Engineer: The target is a STAS-like domain-containing protein: MTTSTFEFHMGKLETKMATRPNGQAFLEDVLVALSLYEEVVIDFADRAPTPSFADQCLGSLAAQLGLTAFKQRVKLKNVSPSARPLVKHVILSRAAIVSPDTAYS

The starting design is a 78-residue minibinder: NELAEIINSLLNILLIFEYIEERIEEILERRREKGVTEDTEELSRMLRDVKSVIRVLYEYIYMFAEELEEEEEEEDII

Modelled complex:
Amino acid sequence: MTTSTFEFHMGKLETKMATRPNGQAFLEDVLVALSLYEEVVIDFADRAPTPSFADQCLGSLAAQLGLTAFKQRVKLKNVSPSARPLVKHVILSRAAIVSPDTAYS
Amino acid sequence: NELAEIINSLLNILLIFEYIEERIEEILERRREKGVTEDTEELSRMLRDVKSVIRVLYEYIYMFAEELEEEEEEEDII
Repeated sequence: MTTSTFEFHMGKLETKMATRPNGQAFLEDVLVALSLYEEVVIDFADRAPTPSFADQCLGSLAAQLGLTAFKQRVKLKNVSPSARPLVKHVILSRAAIVSPDTAYS
Repeated sequence: NELAEIINSLLNILLIFEYIEERIEEILERRREKGVTEDTEELSRMLRDVKSVIRVLYEYIYMFAEELEEEEEEEDII
């Protein structure tokens, strides 16, 4: 039994992991993949995105899915150690906006 | 969490500066397409300044995010 999975290899893309417009374009590609596959893998190739790119694609994706669905359907791999704190923050922060019952503190 | 709020404020400021960057780039592009060259040098200098601020914001956002993760250590989604 296998989960249908689509994998993005960020090291093979011509577009750098930089700028908000590129993050928006990538977000749109991920949403299309999620409409076709149960799971999406994003391989960062040990590269660090700019805050603008990470917020626009990963932050927005987390806001749209919520944390539970994000964890179930989106797998991140090869995230540079230097980028992990940023990536974690934008996902958690933006997913919390979608779940207002967790933002009352 | 105060660190998380600082990071979020920096991300909001980043959005504002990116908007300004885009507006200046659009003005310069339209002038280039129409062959207008007057005062483009001043706008180009302003654009460079805005880009420098954006780069500094990137550095601070990364720095505070690292600090926040060291404090929390327990949350794990990656």

How does it sit on the target?

Analyst: The structures and binding outcomes here are all computed predictions, not measurements. The binder uses two helices and a tail. On its first helix, I7 and N8 meet target H89, with N8 also hydrogen bonding to target S93. Binder L14 rests on target P51 and S52, while L15 and E18 meet target R20.

On the second helix, Y58, I61 and Y62 gather around target P51, and A65, L68 and E69 lie along the target helix bearing P85, L86 and H89. In the tail, E75, I77 and I78 cover a patch around target K88.

Engineer: Is Y62N, on the second helix, an upgrade over the starting design?

Analyst: No, it's a predicted downgrade. The tyrosine hydrogen bonds to the backbone of target P49 and lies against target P51, A83 and L86. Asparagine only grazes P51 and L86, and a small polar group probably suits this nonpolar patch poorly. The starting design remains the parent.

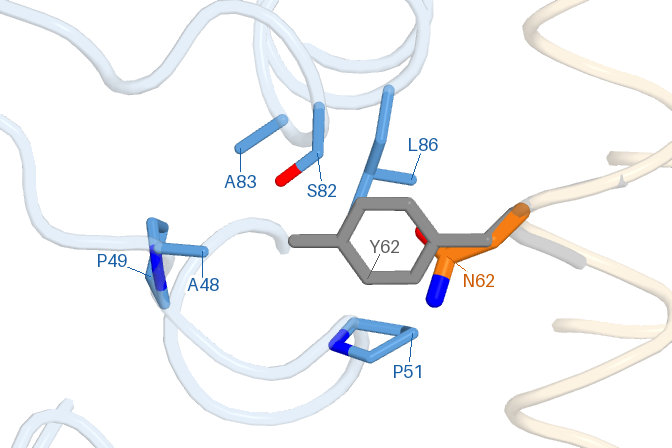
Binder Y62N, with the old side chain gray, the new one orange, and target residues including P49, P51 and L86 blue. In every panel, a dashed line is a polar contact in that particular model; the text goes by what most predictions agree on, which may be fewer bonds.

Engineer: Does L15R, on the first helix, make this a better binder?

Analyst: Yes, in the prediction it does. Leucine simply leans on target R20. Arginine keeps that contact and adds a salt bridge to target D55, which seems to outweigh sitting near the positive charges of target R20 and R94. This variant becomes the parent.

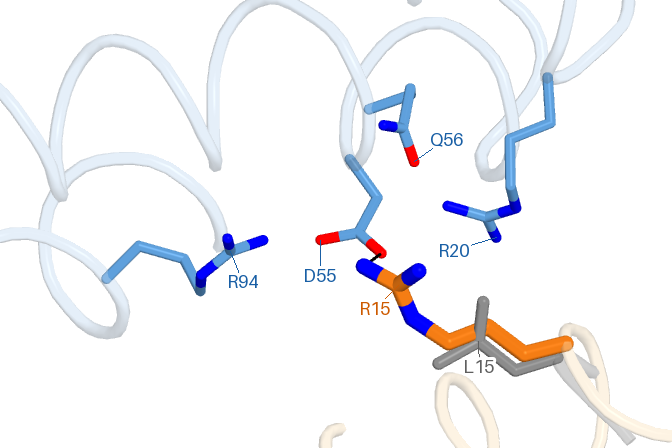
Binder L15R with target R20, D55 and R94.

Engineer: In the model, does L68T tighten or loosen the complex?

Analyst: Neither; modelled binding is about the same, so L68 stays. This second-helix leucine rests against target H89, whereas threonine just brushes target P85. A backbone hydrogen bond from binder E73 to target K88 also goes. Apparently neither contact is essential.

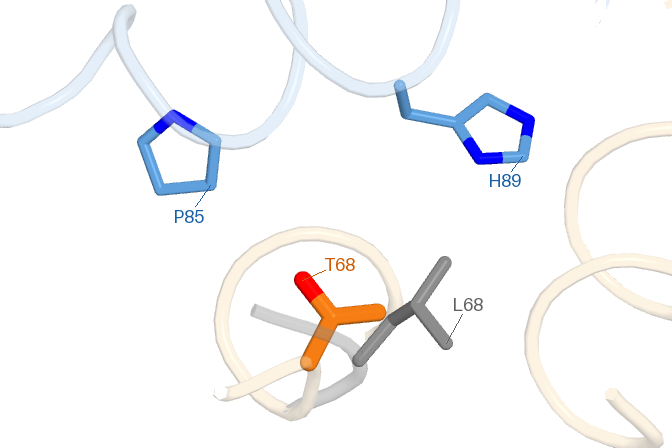
Binder L68T with target P85 and H89.

Engineer: How's binding affected by E18Q, on the first helix?

Analyst: Negatively, and by a large predicted margin. Glutamate forms a salt bridge with target R20 and a hydrogen bond with target S52. Glutamine still hydrogen bonds to both, but it is neutral. Since the two side chains are nearly the same shape, the lost charge is the likely cause. The parent keeps E18.

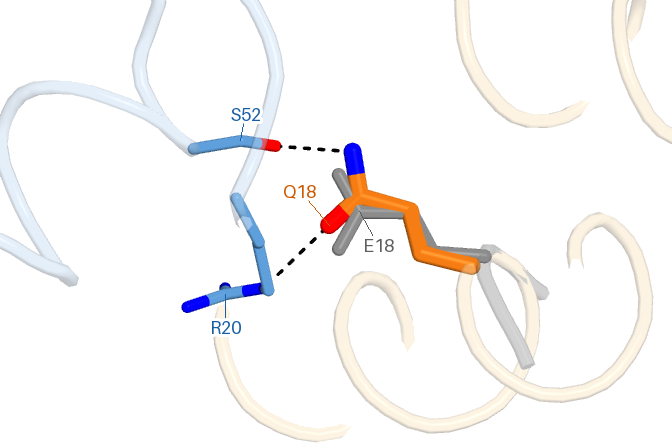
Binder E18Q with target R20 and S52.

Engineer: Which direction does affinity move with L11R?

Analyst: Predicted affinity moves sharply downward. L11, on the first helix, lightly touches target P51, D55 and V90. With arginine, the model finds no reliable placement for the binder, so there are no new contacts to interpret. A long charged side chain may be hard to accommodate there, even near D55. The mutation is dropped.

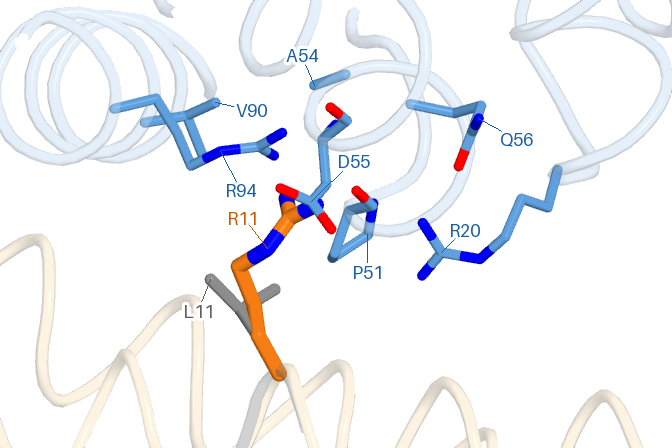
Binder L11R laid onto the parent's pose, with target residues including P51, D55 and V90.

Engineer: Is L14D an upgrade over the parent?

Analyst: No, it's a large predicted downgrade. Aspartate gains a salt bridge to target R20 but gives up the leucine's packing against target P51 and S52. The new charge pair apparently cannot replace nonpolar cover over the proline, so L14 stays.

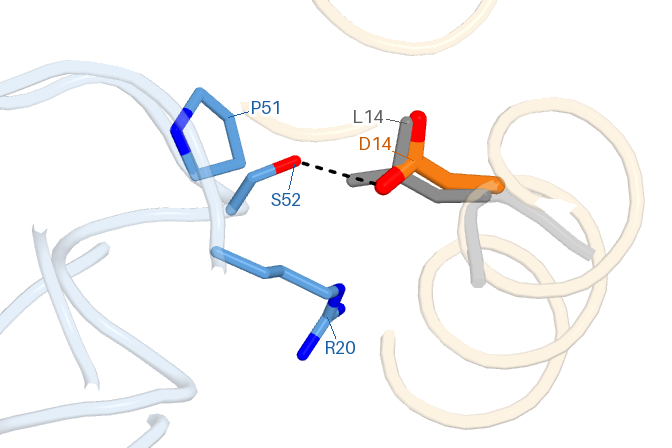
Binder L14D with target R20, P51 and S52.

Engineer: Does L14S, at the same position, make a better binder?

Analyst: No, the model expects a worse one. Serine only skims target R20 and S52. Binder L11 settles against target P51, and binder R15 is no longer close to target R94, but these shifts don't make up the loss. Both replacements suggest that position 14 needs hydrophobic bulk, and the parent is unchanged.

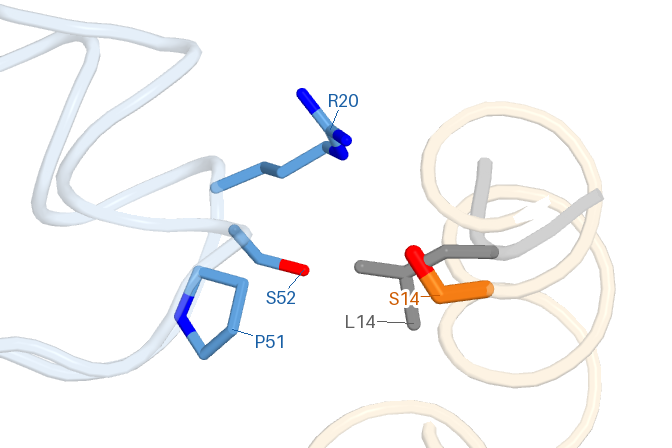
Binder L14S with target R20, P51 and S52.

Engineer: Does Y62V tighten or loosen the modelled complex?

Analyst: Neither; it comes out about level, and Y62 is retained. Valine loses the tyrosine's hydrogen bond and makes only glancing contact with target P51 and S52's more distant counterpart, S82. Meanwhile, binder Y58 gains packing against target S52, and binder E66 against target P85. Those gains, or valine's nonpolar character, may explain why it is tolerated where asparagine isn't.

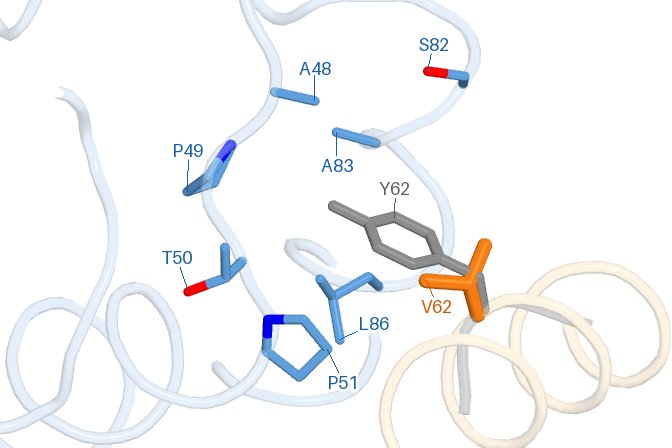
Binder Y62V with target residues including P49, P51, S82 and L86.

Engineer: How's binding affected by L11V together with L68G?

Analyst: Negatively, according to the prediction. Valine at 11 sits against target D55 but loses the leucine's light touch on target P51 and V90. Glycine at 68 gives up target H89 and makes no lasting contact; it also tends to destabilize helices. Either mutation could be responsible, and neither is kept.

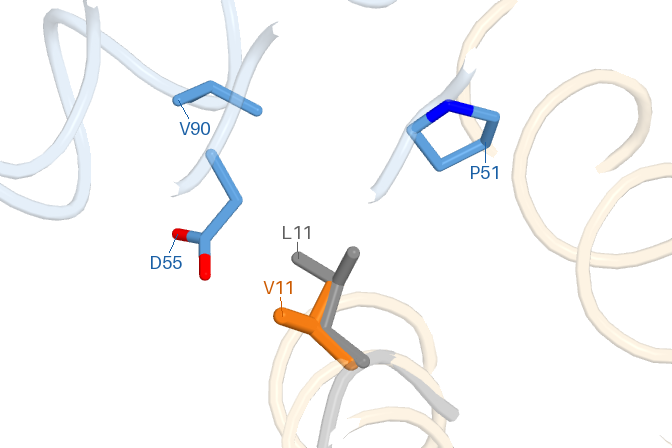
Binder L11V with target P51, D55 and V90.

Engineer: Which way does affinity move with L11F?

Analyst: Upward, in the model. Where leucine hardly reaches the target, phenylalanine presses against its P51, D55, L86 and V90, suggesting that the ring fills an underused space. Binder Y58 also gains packing against target S52, while binder R15 loses both its salt bridge to target D55 and its proximity to target R94. The new parent carries L11F and L15R.

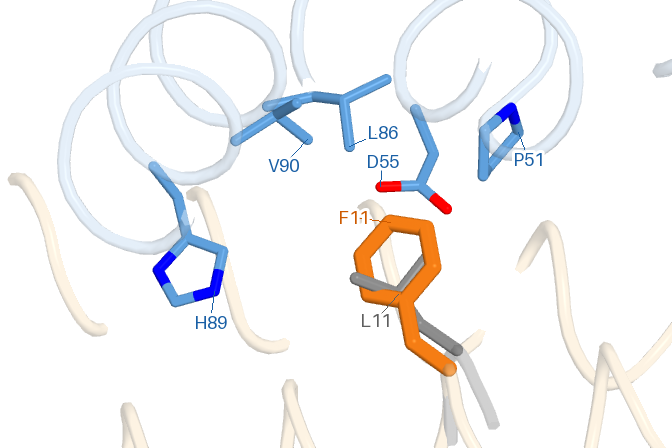
Binder L11F with target P51, D55, L86 and V90.

Engineer: Is F11I an upgrade over that parent?

Analyst: No, it's a steep predicted downgrade. Of the ring's partners, isoleucine keeps only target D55. Binder L14 regains target P51, and binder R15 recovers its salt bridge while again nearing target R94. Hydrophobicity alone seems insufficient at 11, where the ring's reach and shape probably matter. F11 stays.

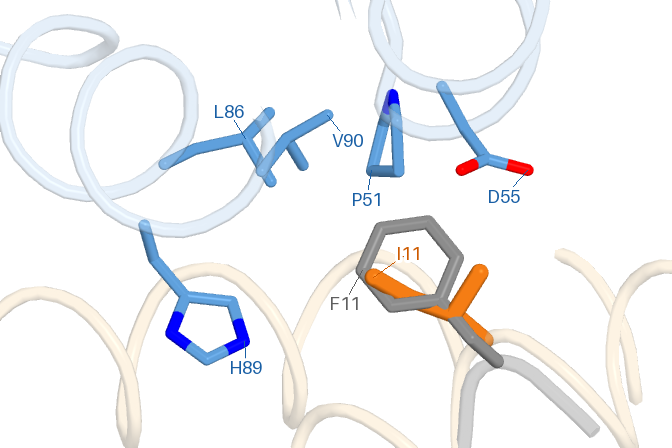
Binder F11I with target P51, D55, L86 and V90.

Engineer: Do N8D and E18D together make a better binder?

Analyst: Yes, they're predicted to. In the parent, N8 hydrogen bonds only to target H89, while D8 reaches target S93 as well. D18 keeps the glutamate's salt bridge to target R20 and hydrogen bond to target S52 on a shorter side chain. Binder L14 gains contact with target P51, and binder R15 trades packing against target R20 for the bridge to target D55, near target R94. The credit can't be divided between the mutations, and both join the parent.

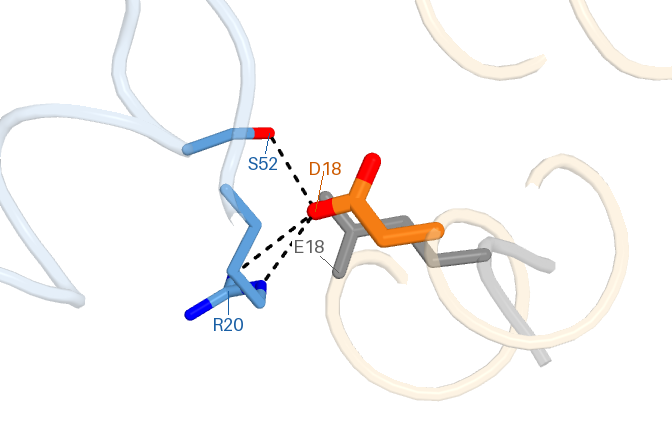
Binder E18D with target R20 and S52.

Engineer: Does E75N, in the tail, tighten or loosen the complex?

Analyst: Neither; computed binding hardly changes. In this parent, E75 forms a salt bridge with target K71 and rests on target L92. Asparagine keeps only the L92 contact, while binder E69 gains a salt bridge to target K88, which may offset the loss. E75 stays.

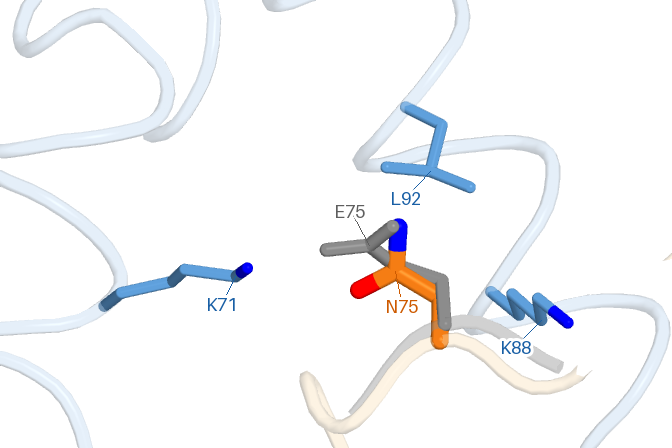
Binder E75N with target K71, K88 and L92.

Engineer: How's binding affected by Y58E, on the second helix?

Analyst: It isn't, really, in the prediction. Tyrosine lies across target T50, P51 and S52 and hydrogen bonds to S52. Glutamate still touches P51 and hydrogen bonds to T50 and S52, including the serine's backbone. Binder D8 loses its bond to target S93. The added polar contacts seem to balance the losses, and the parent keeps Y58.

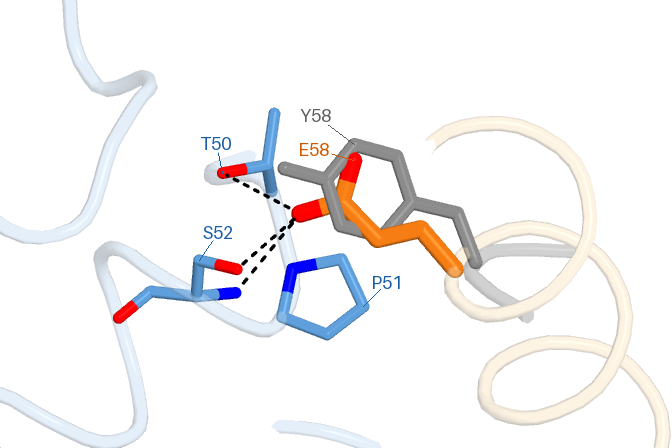
Binder Y58E with target T50, P51 and S52.

Engineer: Which direction does affinity move with D18W?

Analyst: Far downward, as modelled. Tryptophan lies against target R20 and P21, but loses the salt bridge to R20 and the hydrogen bond to target S52. Binder E22 also loses contact with P21. As with glutamine, the result points to a need for negative charge here, so D18 stays.

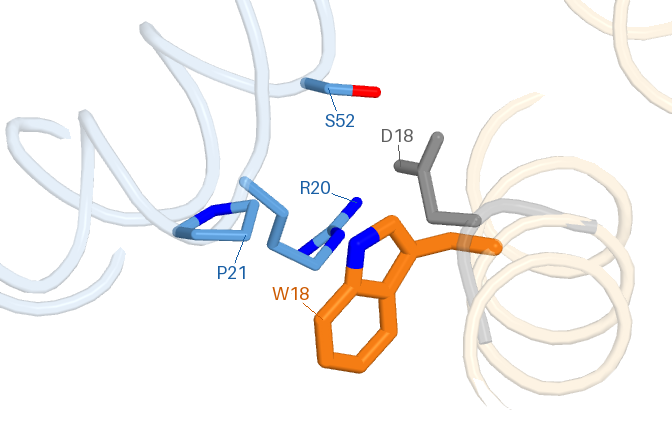
Binder D18W with target R20, P21 and S52.

Engineer: Is I7L, on the first helix, an upgrade?

Analyst: No, it's a predicted sideways move. Both side chains rest against target H89, as one might expect from their similar size and chemistry. Binder F11 also picks up H89, with no evident benefit. The parent keeps I7.

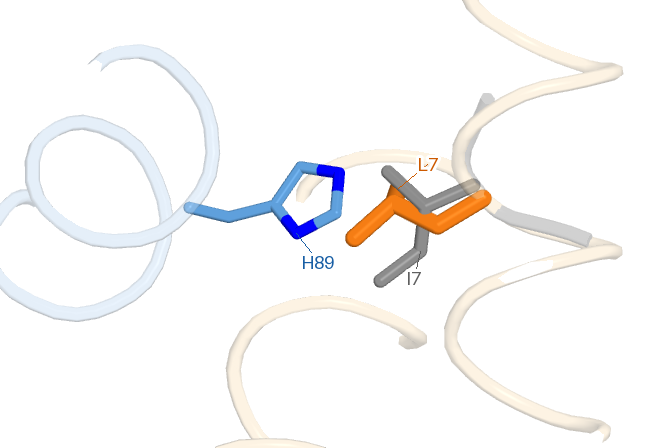
Binder I7L with target H89.

Engineer: Does E75T make this a better binder?

Analyst: No, predicted binding is much the same. Threonine sits against target K88, replacing the glutamate's salt bridge to target K71 and its contact with target L92. That bridge again appears dispensable, and the mutation isn't carried forward.

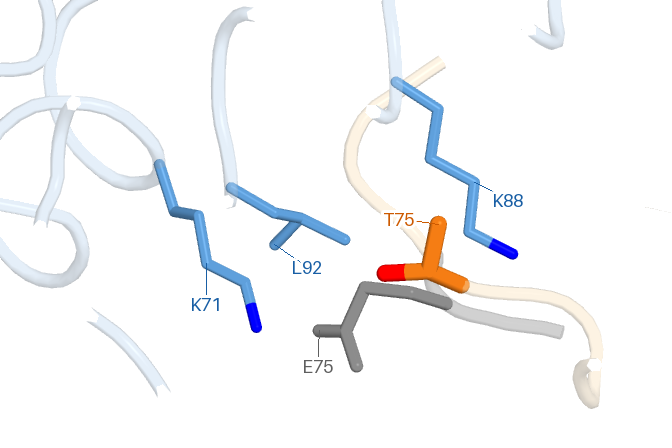
Binder E75T with target K71, K88 and L92.

Engineer: Does E75T combined with I78F tighten or loosen the complex?

Analyst: Neither; the modelled complex holds about as well as before. Here threonine rests on target L92. Phenylalanine at the tail's tip keeps the isoleucine's contacts with target V79, R84, V87 and K88, and adds target L76. Binder R15 gains packing against target R20, and binder A65 against target L86. The contacts don't explain why the extra packing brings no gain. Neither mutation is kept.

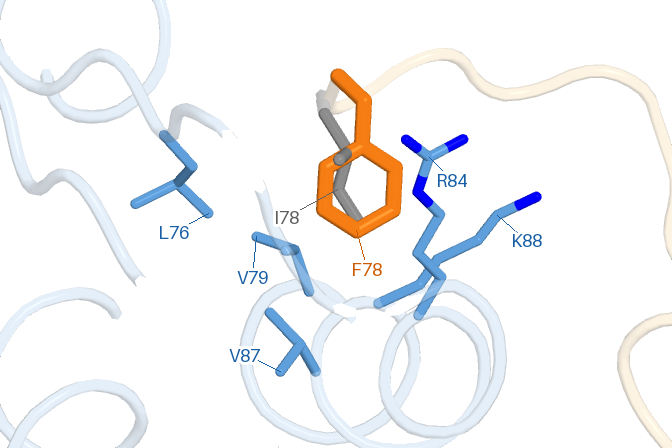
Binder I78F with target L76, V79, R84, V87 and K88.

Engineer: Which design comes out best overall?

Analyst: The one carrying N8D, L11F, L15R and E18D. It is predicted to bind far better than the starting design, with a confidently modelled interface. Its sequence is: NELAEIIDSLFNILRIFDYIEERIEEILERRREKGVTEDTEELSRMLRDVKSVIRVLYEYIYMFAEELEEEEEEEDII

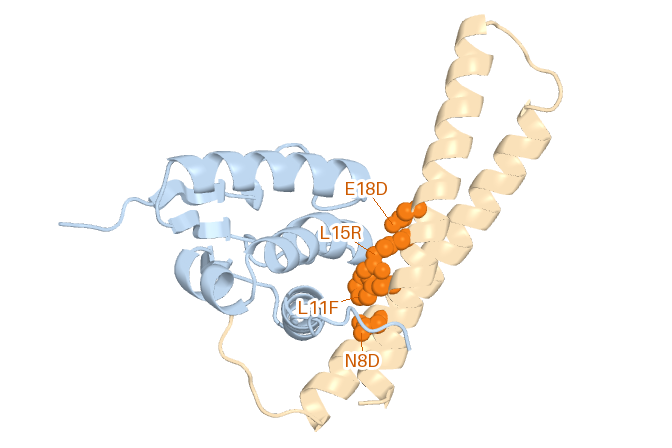
The whole final complex, with the target pale blue, the binder pale orange, and the side chains changed by N8D, L11F, L15R and E18D as orange spheres.

Engineer: What does this target want from a binder?

Analyst: The predictions favor a first helix with a hydrophobic center and charged flanks. Phenylalanine at binder position 11 reaches target P51, D55, L86 and V90, and leucine at 14 covers target P51 and S52. An acidic side chain at 18 pairs with target R20, and arginine at 15 can pair with target D55. Aspartate at 8 bonds to target H89 and S93, though it is only assessed alongside E18D.

The second helix and tail appear more forgiving. Binder position 62 accepts tyrosine or valine, 58 tyrosine or glutamate, and 68 leucine or threonine, while the mutations at 75 and 78 make little predicted difference.

The predictions argue against removing the negative charge at 18, putting small polar residues at 14 or asparagine at 62, and using arginine or a smaller aliphatic side chain at 11.